Scientist: The target is a bacterial carboxymuconolactone decarboxylase-like domain-containing protein: MKKKSGLPFSYNRFQEEFPEIEKQYDQLARKCHASGPLNEKTRRLIKLGMAIGSNSEGAIKSHTRRALALGITPKEIRHAVLLGLTTIGFPKMVAALNWAHEALEEGPIKHQRGD

The starting nanobody, numbered sequentially along its chain, is: QVQLVESGGGLVQAGGSLRLSCAVSGRTSSTYVVGWFRQAPGKEREFVAGISVKDGSTYVADSAKGRFTISRDNAKNSVYLQMDSLKPEDTALYYCAAIKYDLRDDSDDGADGFYWGQGTQVTVSS

Folding the sequences together gives this model.
Amino acid sequence: MKKKSGLPFSYNRFQEEFPEIEKQYDQLARKCHASGPLNEKTRRLIKLGMAIGSNSEGAIKSHTRRALALGITPKEIRHAVLLGLTTIGFPKMVAALNWAHEALEEGPIKHQRGD
Amino acid sequence: QVQLVESGGGLVQAGGSLRLSCAVSGRTSSTYVVGWFRQAPGKEREFVAGISVKDGSTYVADSAKGRFTISRDNAKNSVYLQMDSLKPEDTALYYCAAIKYDLRDDSDDGADGFYWGQGTQVTVSS
Repeated sequence: MKKKSGLPFSYNRFQEEFPEIEKQYDQLARKCHASGPLNEKTRRLIKLGMAIGSNSEGAIKSHTRRALALGITPKEIRHAVLLGLTTIGFPKMVAALNWAHEALEEGPIKHQRGD
Repeated sequence: QVQLVESGGGLVQAGGSLRLSCAVSGRTSSTYVVGWFRQAPGKEREFVAGISVKDGSTYVADSAKGRFTISRDNAKNSVYLQMDSLKPEDTALYYCAAIKYDLRDDSDDGADGFYWGQGTQVTVSS
């Protein structure tokens, strides 16, 4: 079933409707990241791998963007997707690859001429 | 939402320096990483440097290590890219980018996205 474009995805709405729960959830996530020895790039690749495994479009795009912002390369991201082939199968791996590519290809906001 | 305005670009001789600024406005409390990307004509956009809002950690591309330094001024909600020892191959349109803070940090729904500035041109003459 096709979701309507323009509906807010969950997080802004979640934050607006349940701000105290969102606050606690964020703090838990921060603690999960802080409670072990893995560096941030390693954690980000692991989170991307989990997103690939769950085959979630939103999570794959989100973790791809975060990986790029930390200097993880598009080649490394595509390799992470490929590793899923033998775990989630070819159709799901290709779906993940397409979603990662969409995030990799996001461009600057289009410049408008003054009117 | 988040708005980004770059400044500080221009023409500079090889070996010179420039400091790019990115003023970040809007709902900045949810920004996860602010960074710089660049794109030369006919080339793919590439990462230059980024700084994490959470802990201030910096990430610099291999092509820029030792020459470029990224920093943040939280009081001014600004991120800076100090570019030293510039080379003609650094010529590009430089974009500031921010990713919105995803409060699950491991979210399955992708509520985040990149917010991009309009870019500032850097030209390094030989």

Colleague: All structures and binding effects here come from computation, not measurement.

Scientist: What happens with Tyr59 to Asp in CDR2, plus Asp102 to Glu, Asp108 to Glu and Gly113 to Ser in CDR3?

Colleague: The variant ranks lower, with no reliable pose. Tyr59 originally hydrogen-bonds to target Glu40 and rests against Leu70. Aspartate might repel that glutamate, but no replacement is isolated.

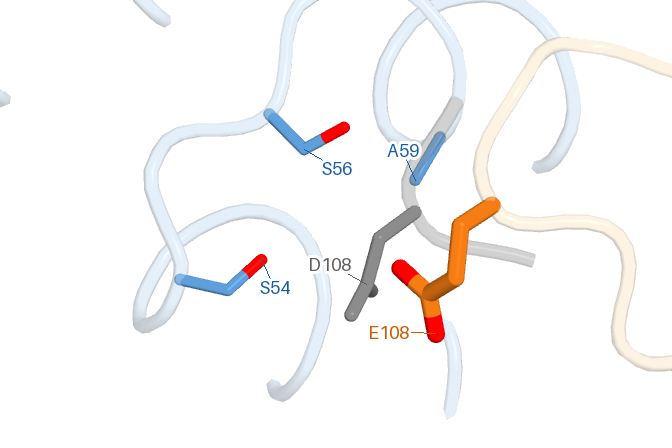
Asp108 to Glu near target Ser54, Ser56 and Ala59, with old side chains gray, new ones orange and target residues blue. The close-ups each come from a single predicted structure, whose polar contacts are dashed; the discussion ignores those that don't recur across predictions.

Scientist: And Arg104 to Met, in CDR3?

Colleague: Predicted binding is about unchanged. Methionine keeps arginine's contacts with target Tyr11 and Tyr25 and adds Phe14, suggesting this aromatic patch needs no positive charge.

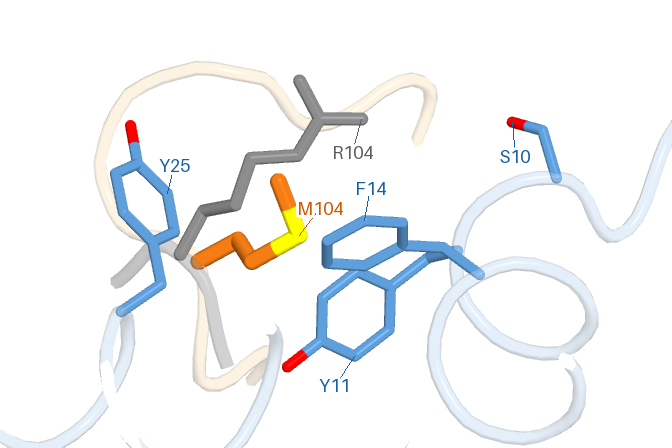
Arg104 to Met beside target Tyr11, Phe14 and Tyr25.

Scientist: What about Tyr101 to Arg with Leu103 to Glu, in the same loop?

Colleague: The pair ranks level with the incumbent, still the starting design. Arg101 gains a salt bridge to target Glu40, and residue 103 moves from target Tyr11, Glu22 and Asp26 to Ala29, Arg30 and His33. Binder Val33 loses target Ala69, perhaps offsetting any gain.

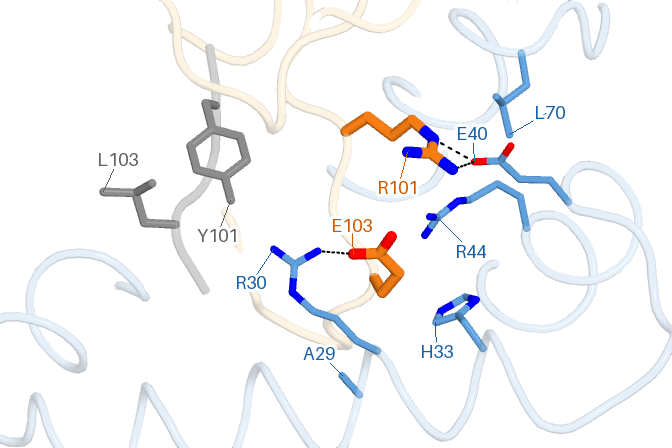
Leu103 to Glu and Tyr101 to Arg near target Arg30, His33 and Glu40, with the old binder overlaid on the new pose.

Scientist: Does Lys100 to Arg in CDR3 matter?

Colleague: Little change in affinity is expected. The pose shifts, and a hydrogen bond to target Asn12 gives way to contact with Gly6 and Leu7.

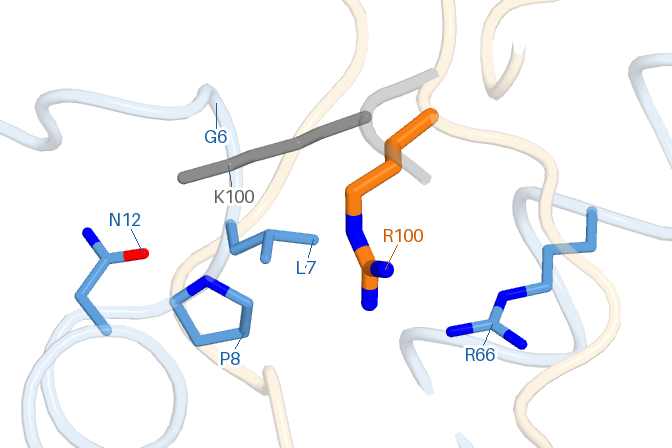
Lys100 to Arg near target Gly6, Leu7 and Asn12.

Scientist: Next door, Ile99 to His?

Colleague: That is predicted to diminish binding. Isoleucine lies against target Arg65 and Arg66, whereas histidine yields no dependable pose. A polar ring may suit the arginines' hydrocarbon stems poorly.

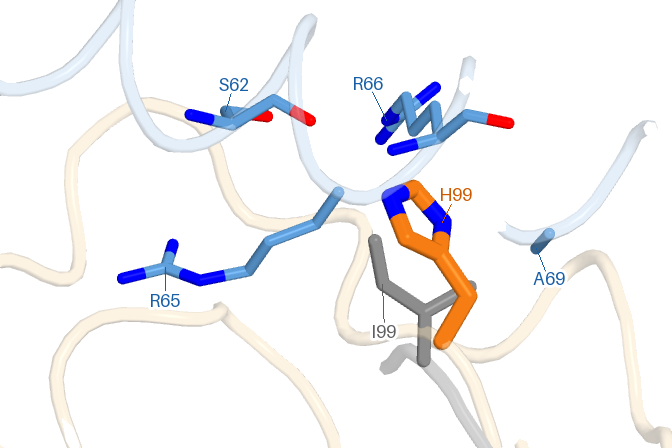
Ile99 to His, overlaid on the earlier pose, near target Arg65 and Arg66.

Scientist: How does Asp105 to Gly fare in CDR3?

Colleague: It ranks about the same. Aspartate hydrogen-bonds to target His33 and forms salt bridges with Arg44 and Arg66, while glycine only grazes Arg66. The contacts don't explain this tolerance.

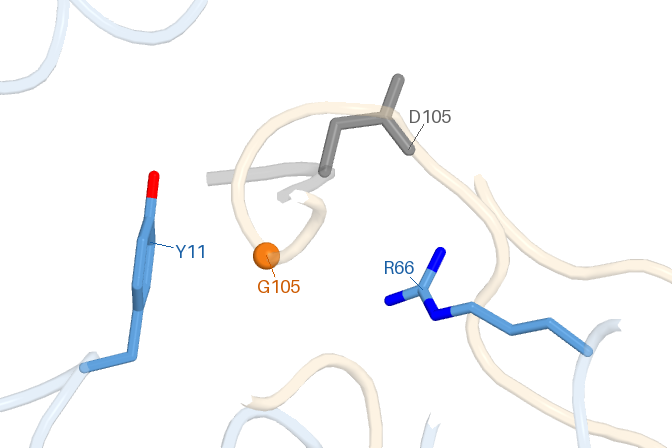
Asp105 to Gly near target Tyr11 and Arg66, with the old binder overlaid on the new pose.

Scientist: And Ile99 to Pro with Asp109 to Ala, both in CDR3?

Colleague: Together they are expected to reduce affinity, and the pose becomes uncertain. Proline may distort the loop beside target Arg65 and Arg66, and alanine cannot make aspartate's hydrogen bond to target Ser10. Either could be responsible.

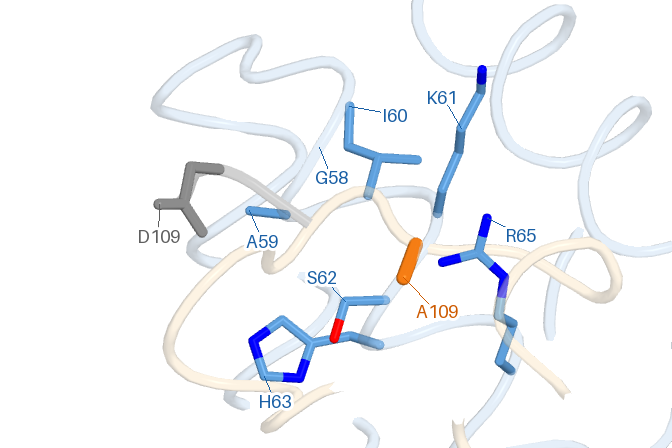
Asp109 to Ala, overlaid on the earlier pose, near target Lys61, Ser62 and Arg65.

Scientist: What does Asp108 to Asn do in that loop?

Colleague: The ranking holds steady. Backbone hydrogen bonds to target Ser56 and Ala59 fade to light contact with Gly58 and Ala59, so they seem dispensable.

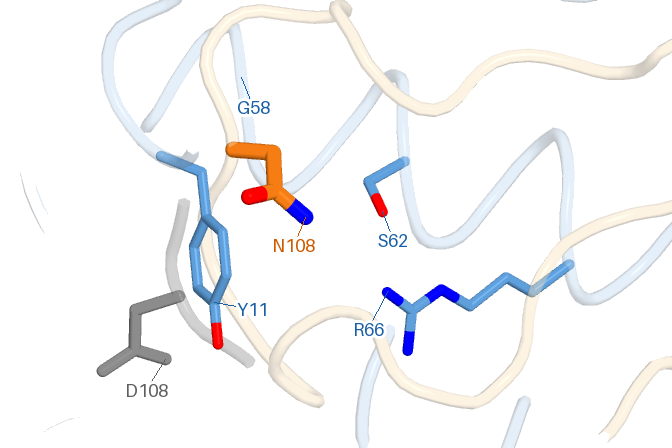
Asp108 to Asn near target Gly58 and Ser62, with the old binder overlaid on the new pose.

Scientist: Now Tyr32 to Glu and Val33 to Ala in CDR1, with Tyr59 to Trp and Lys100 to Leu?

Colleague: This variant is predicted to bind worse and has no trustworthy pose. It alters the side chains meeting target Ala69, Glu40, Leu70 and Asn12 all at once, so the cause is unresolved.

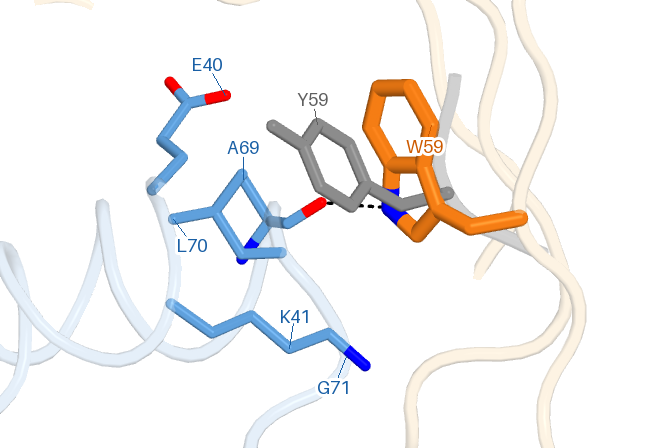
Tyr59 to Trp near target Glu40, Lys41 and Leu70.

Scientist: What of Asp102 to Ser and Phe114 to Tyr, in CDR3?

Colleague: They rank lower, without a convincing pose. Asp102 only skims the target, while Phe114 sits against its Arg65 and Leu68. An added hydroxyl might fit badly there, though neither replacement is isolated.

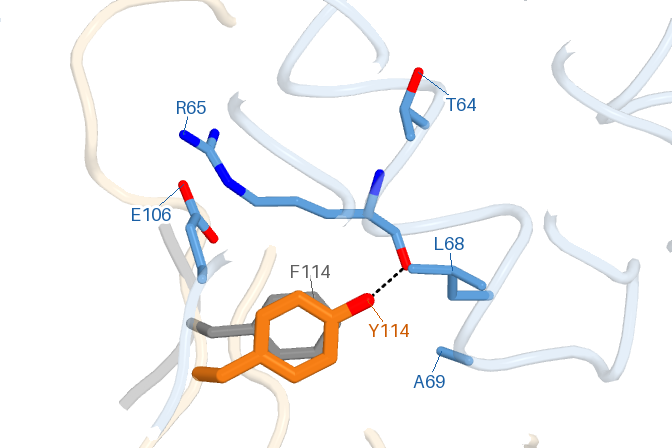
Phe114 to Tyr near target Arg65, Leu68 and Ala69.

Scientist: And Gly35 to Ser, in CDR1?

Colleague: It is predicted to boost binding greatly, and becomes the incumbent. Glycine makes no lasting contact, but serine hydrogen-bonds to the backbone of target Ala69. Binder Phe114 also reaches Ala69, although binder Arg104 loses target Tyr25. The small hydroxyl plausibly anchors the nanobody at this helix end.

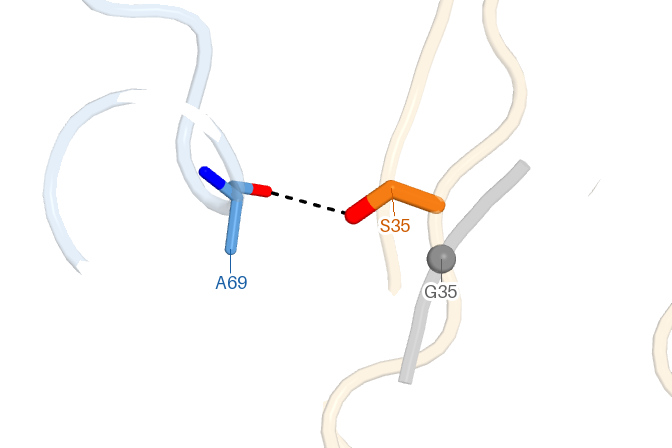
Gly35 to Ser beside target Ala69.

Scientist: On that background, Tyr32 to Thr in CDR1?

Colleague: Affinity is expected to fall. Neither residue steadily touches the target, yet binder Ile99 loses target Arg65 and binder Phe114 loses target Leu68. Tyrosine may support the loops indirectly.

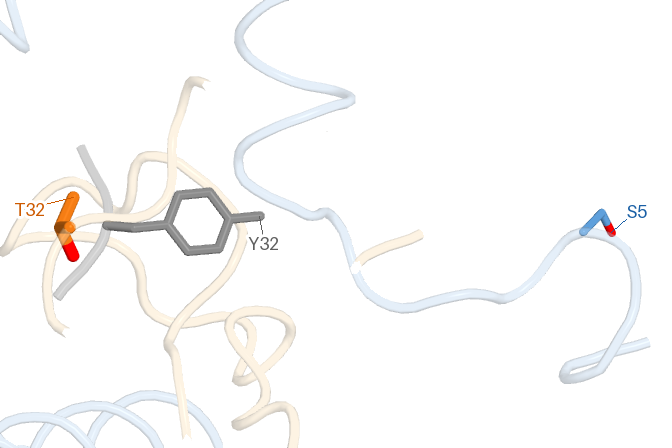
Tyr32 to Thr, with target Ser5 shown.

Scientist: How about Tyr59 to Asp with Leu103 to Pro?

Colleague: That ranks far lower. Asp59 trades target Glu40 and Leu70 for a salt bridge with Lys41. Residue 103 leaves target Ala29, Arg30 and His33, its neighbors in the incumbent, for Asp26. Binder Asp112 also loses its bonds to target Ser62 and Arg66. Losing the ring or kinking CDR3 could each contribute.

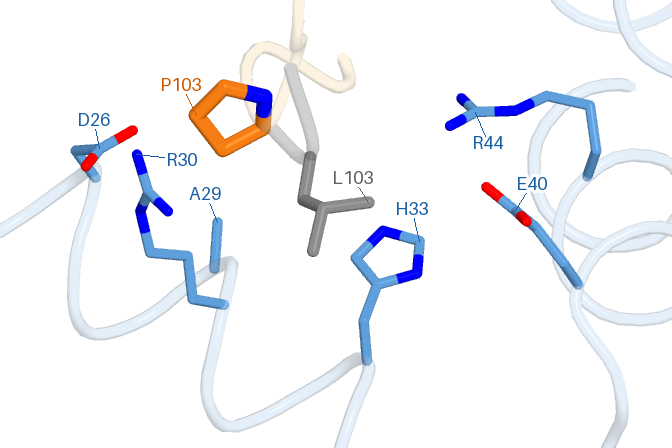
Leu103 to Pro near target Asp26, Ala29, Arg30 and His33.

Scientist: And Val33 to Ile with Leu103 to Asp?

Colleague: These are expected to enhance affinity, and both join Ser35 in the incumbent. Ile33 keeps contact with target Ala69, while Asp103 retains only target His33. Isoleucine may fill space better, and aspartate may suit the basic surroundings, but the credit can't be divided.

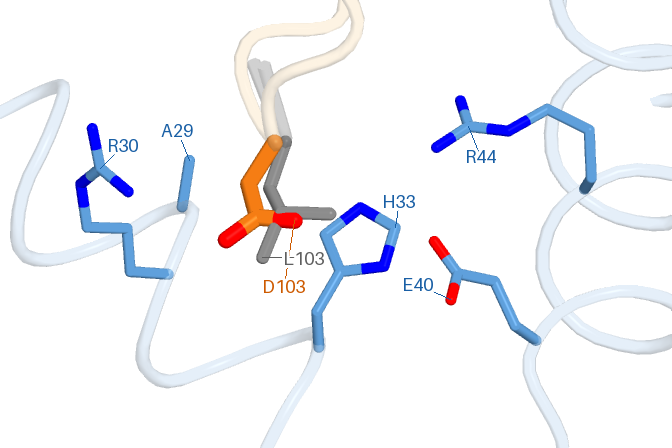
Leu103 to Asp near target Arg30, His33 and Arg44.

Scientist: What comes of Ile99 to Val with Tyr101 to Asp?

Colleague: The pair is predicted to bind worse, so the incumbent stays. Valine still touches target Arg65. Tyr101, however, hydrogen-bonds to target Glu40 and Arg44 and contacts Arg66 and Leu70, whereas aspartate offers only a salt bridge to Arg44, in a shifted pose. That bridge may not repay the lost ring, though valine could also contribute.

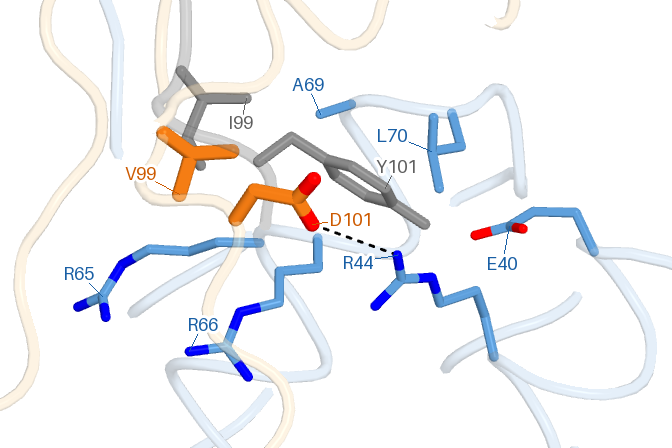
Tyr101 to Asp and Ile99 to Val near target Glu40, Arg44, Arg65 and Leu70.

Scientist: And Ser29 to Phe in CDR1, Ser52 to Ile in CDR2, and Arg104 to Leu with Asp106 to His in CDR3?

Colleague: This set ranks higher and is carried forward. Ile52 reaches target Glu40 and Leu70, where serine had no steady contact. Leu104 gives up salt bridges to target Glu22 and Asp26, keeping Tyr11 and gaining Tyr25. His106 also keeps Tyr11, adding Ser62 and a backbone hydrogen bond with Ala59. Phe29 makes no stable contact. Better nonpolar packing may help, but the pose shifts and no replacement is isolated.

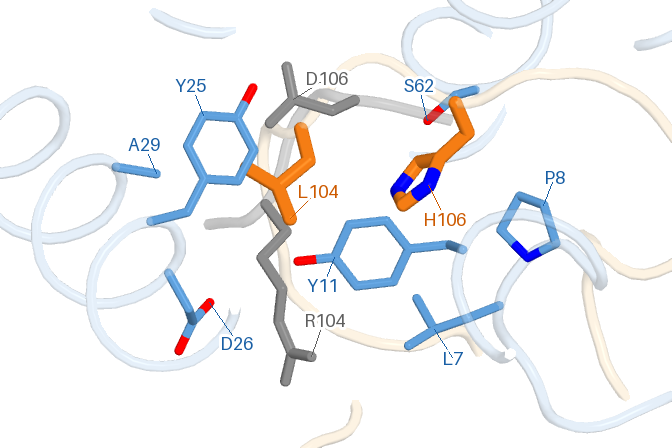
Arg104 to Leu and Asp106 to His near target Tyr11, Tyr25 and Ser62.

Scientist: Which design is best overall?

Colleague: That one, which ranks far above the start and has a confidently predicted interface: QVQLVESGGGLVQAGGSLRLSCAVSGRTFSTYIVSWFRQAPGKEREFVAGIIVKDGSTYVADSAKGRFTISRDNAKNSVYLQMDSLKPEDTALYYCAAIKYDDLDHSDDGADGFYWGQGTQVTVSS

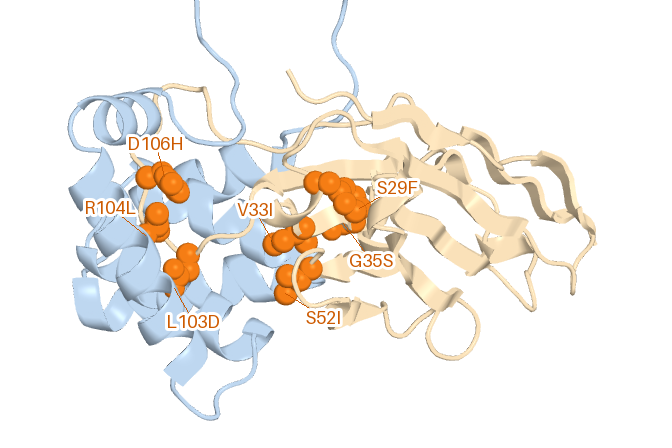
The final complex, with the target pale blue, the binder pale orange and side chains differing from the start as orange spheres.

Scientist: So what does this target want from a binder?

Colleague: The predictions favor gripping the target's Ala69 and Leu70. Binder Ser35, the only isolated gain, supplies a small hydrogen-bond donor, with nonpolar Ile33, Phe47, Ile52, Tyr59 and Phe114 around that patch. Binder Ile99 lies along target Arg65 and Arg66, which acidic binder Asp102 and Asp112 complement. Binder Tyr101 and Asp103 hydrogen-bond to target His33, while binder Leu104 and His106 cover target Tyr11. Framework Arg45, Tyr95 and Trp116, never varied, hold the target's Glu106 to Pro108 stretch.

The predictions disfavor histidine at binder position 99 and threonine at 32. Less certainly, since these come in combinations, they argue against prolines in CDR3 and against trading Tyr59 or Tyr101 for aspartate, even when a salt bridge results.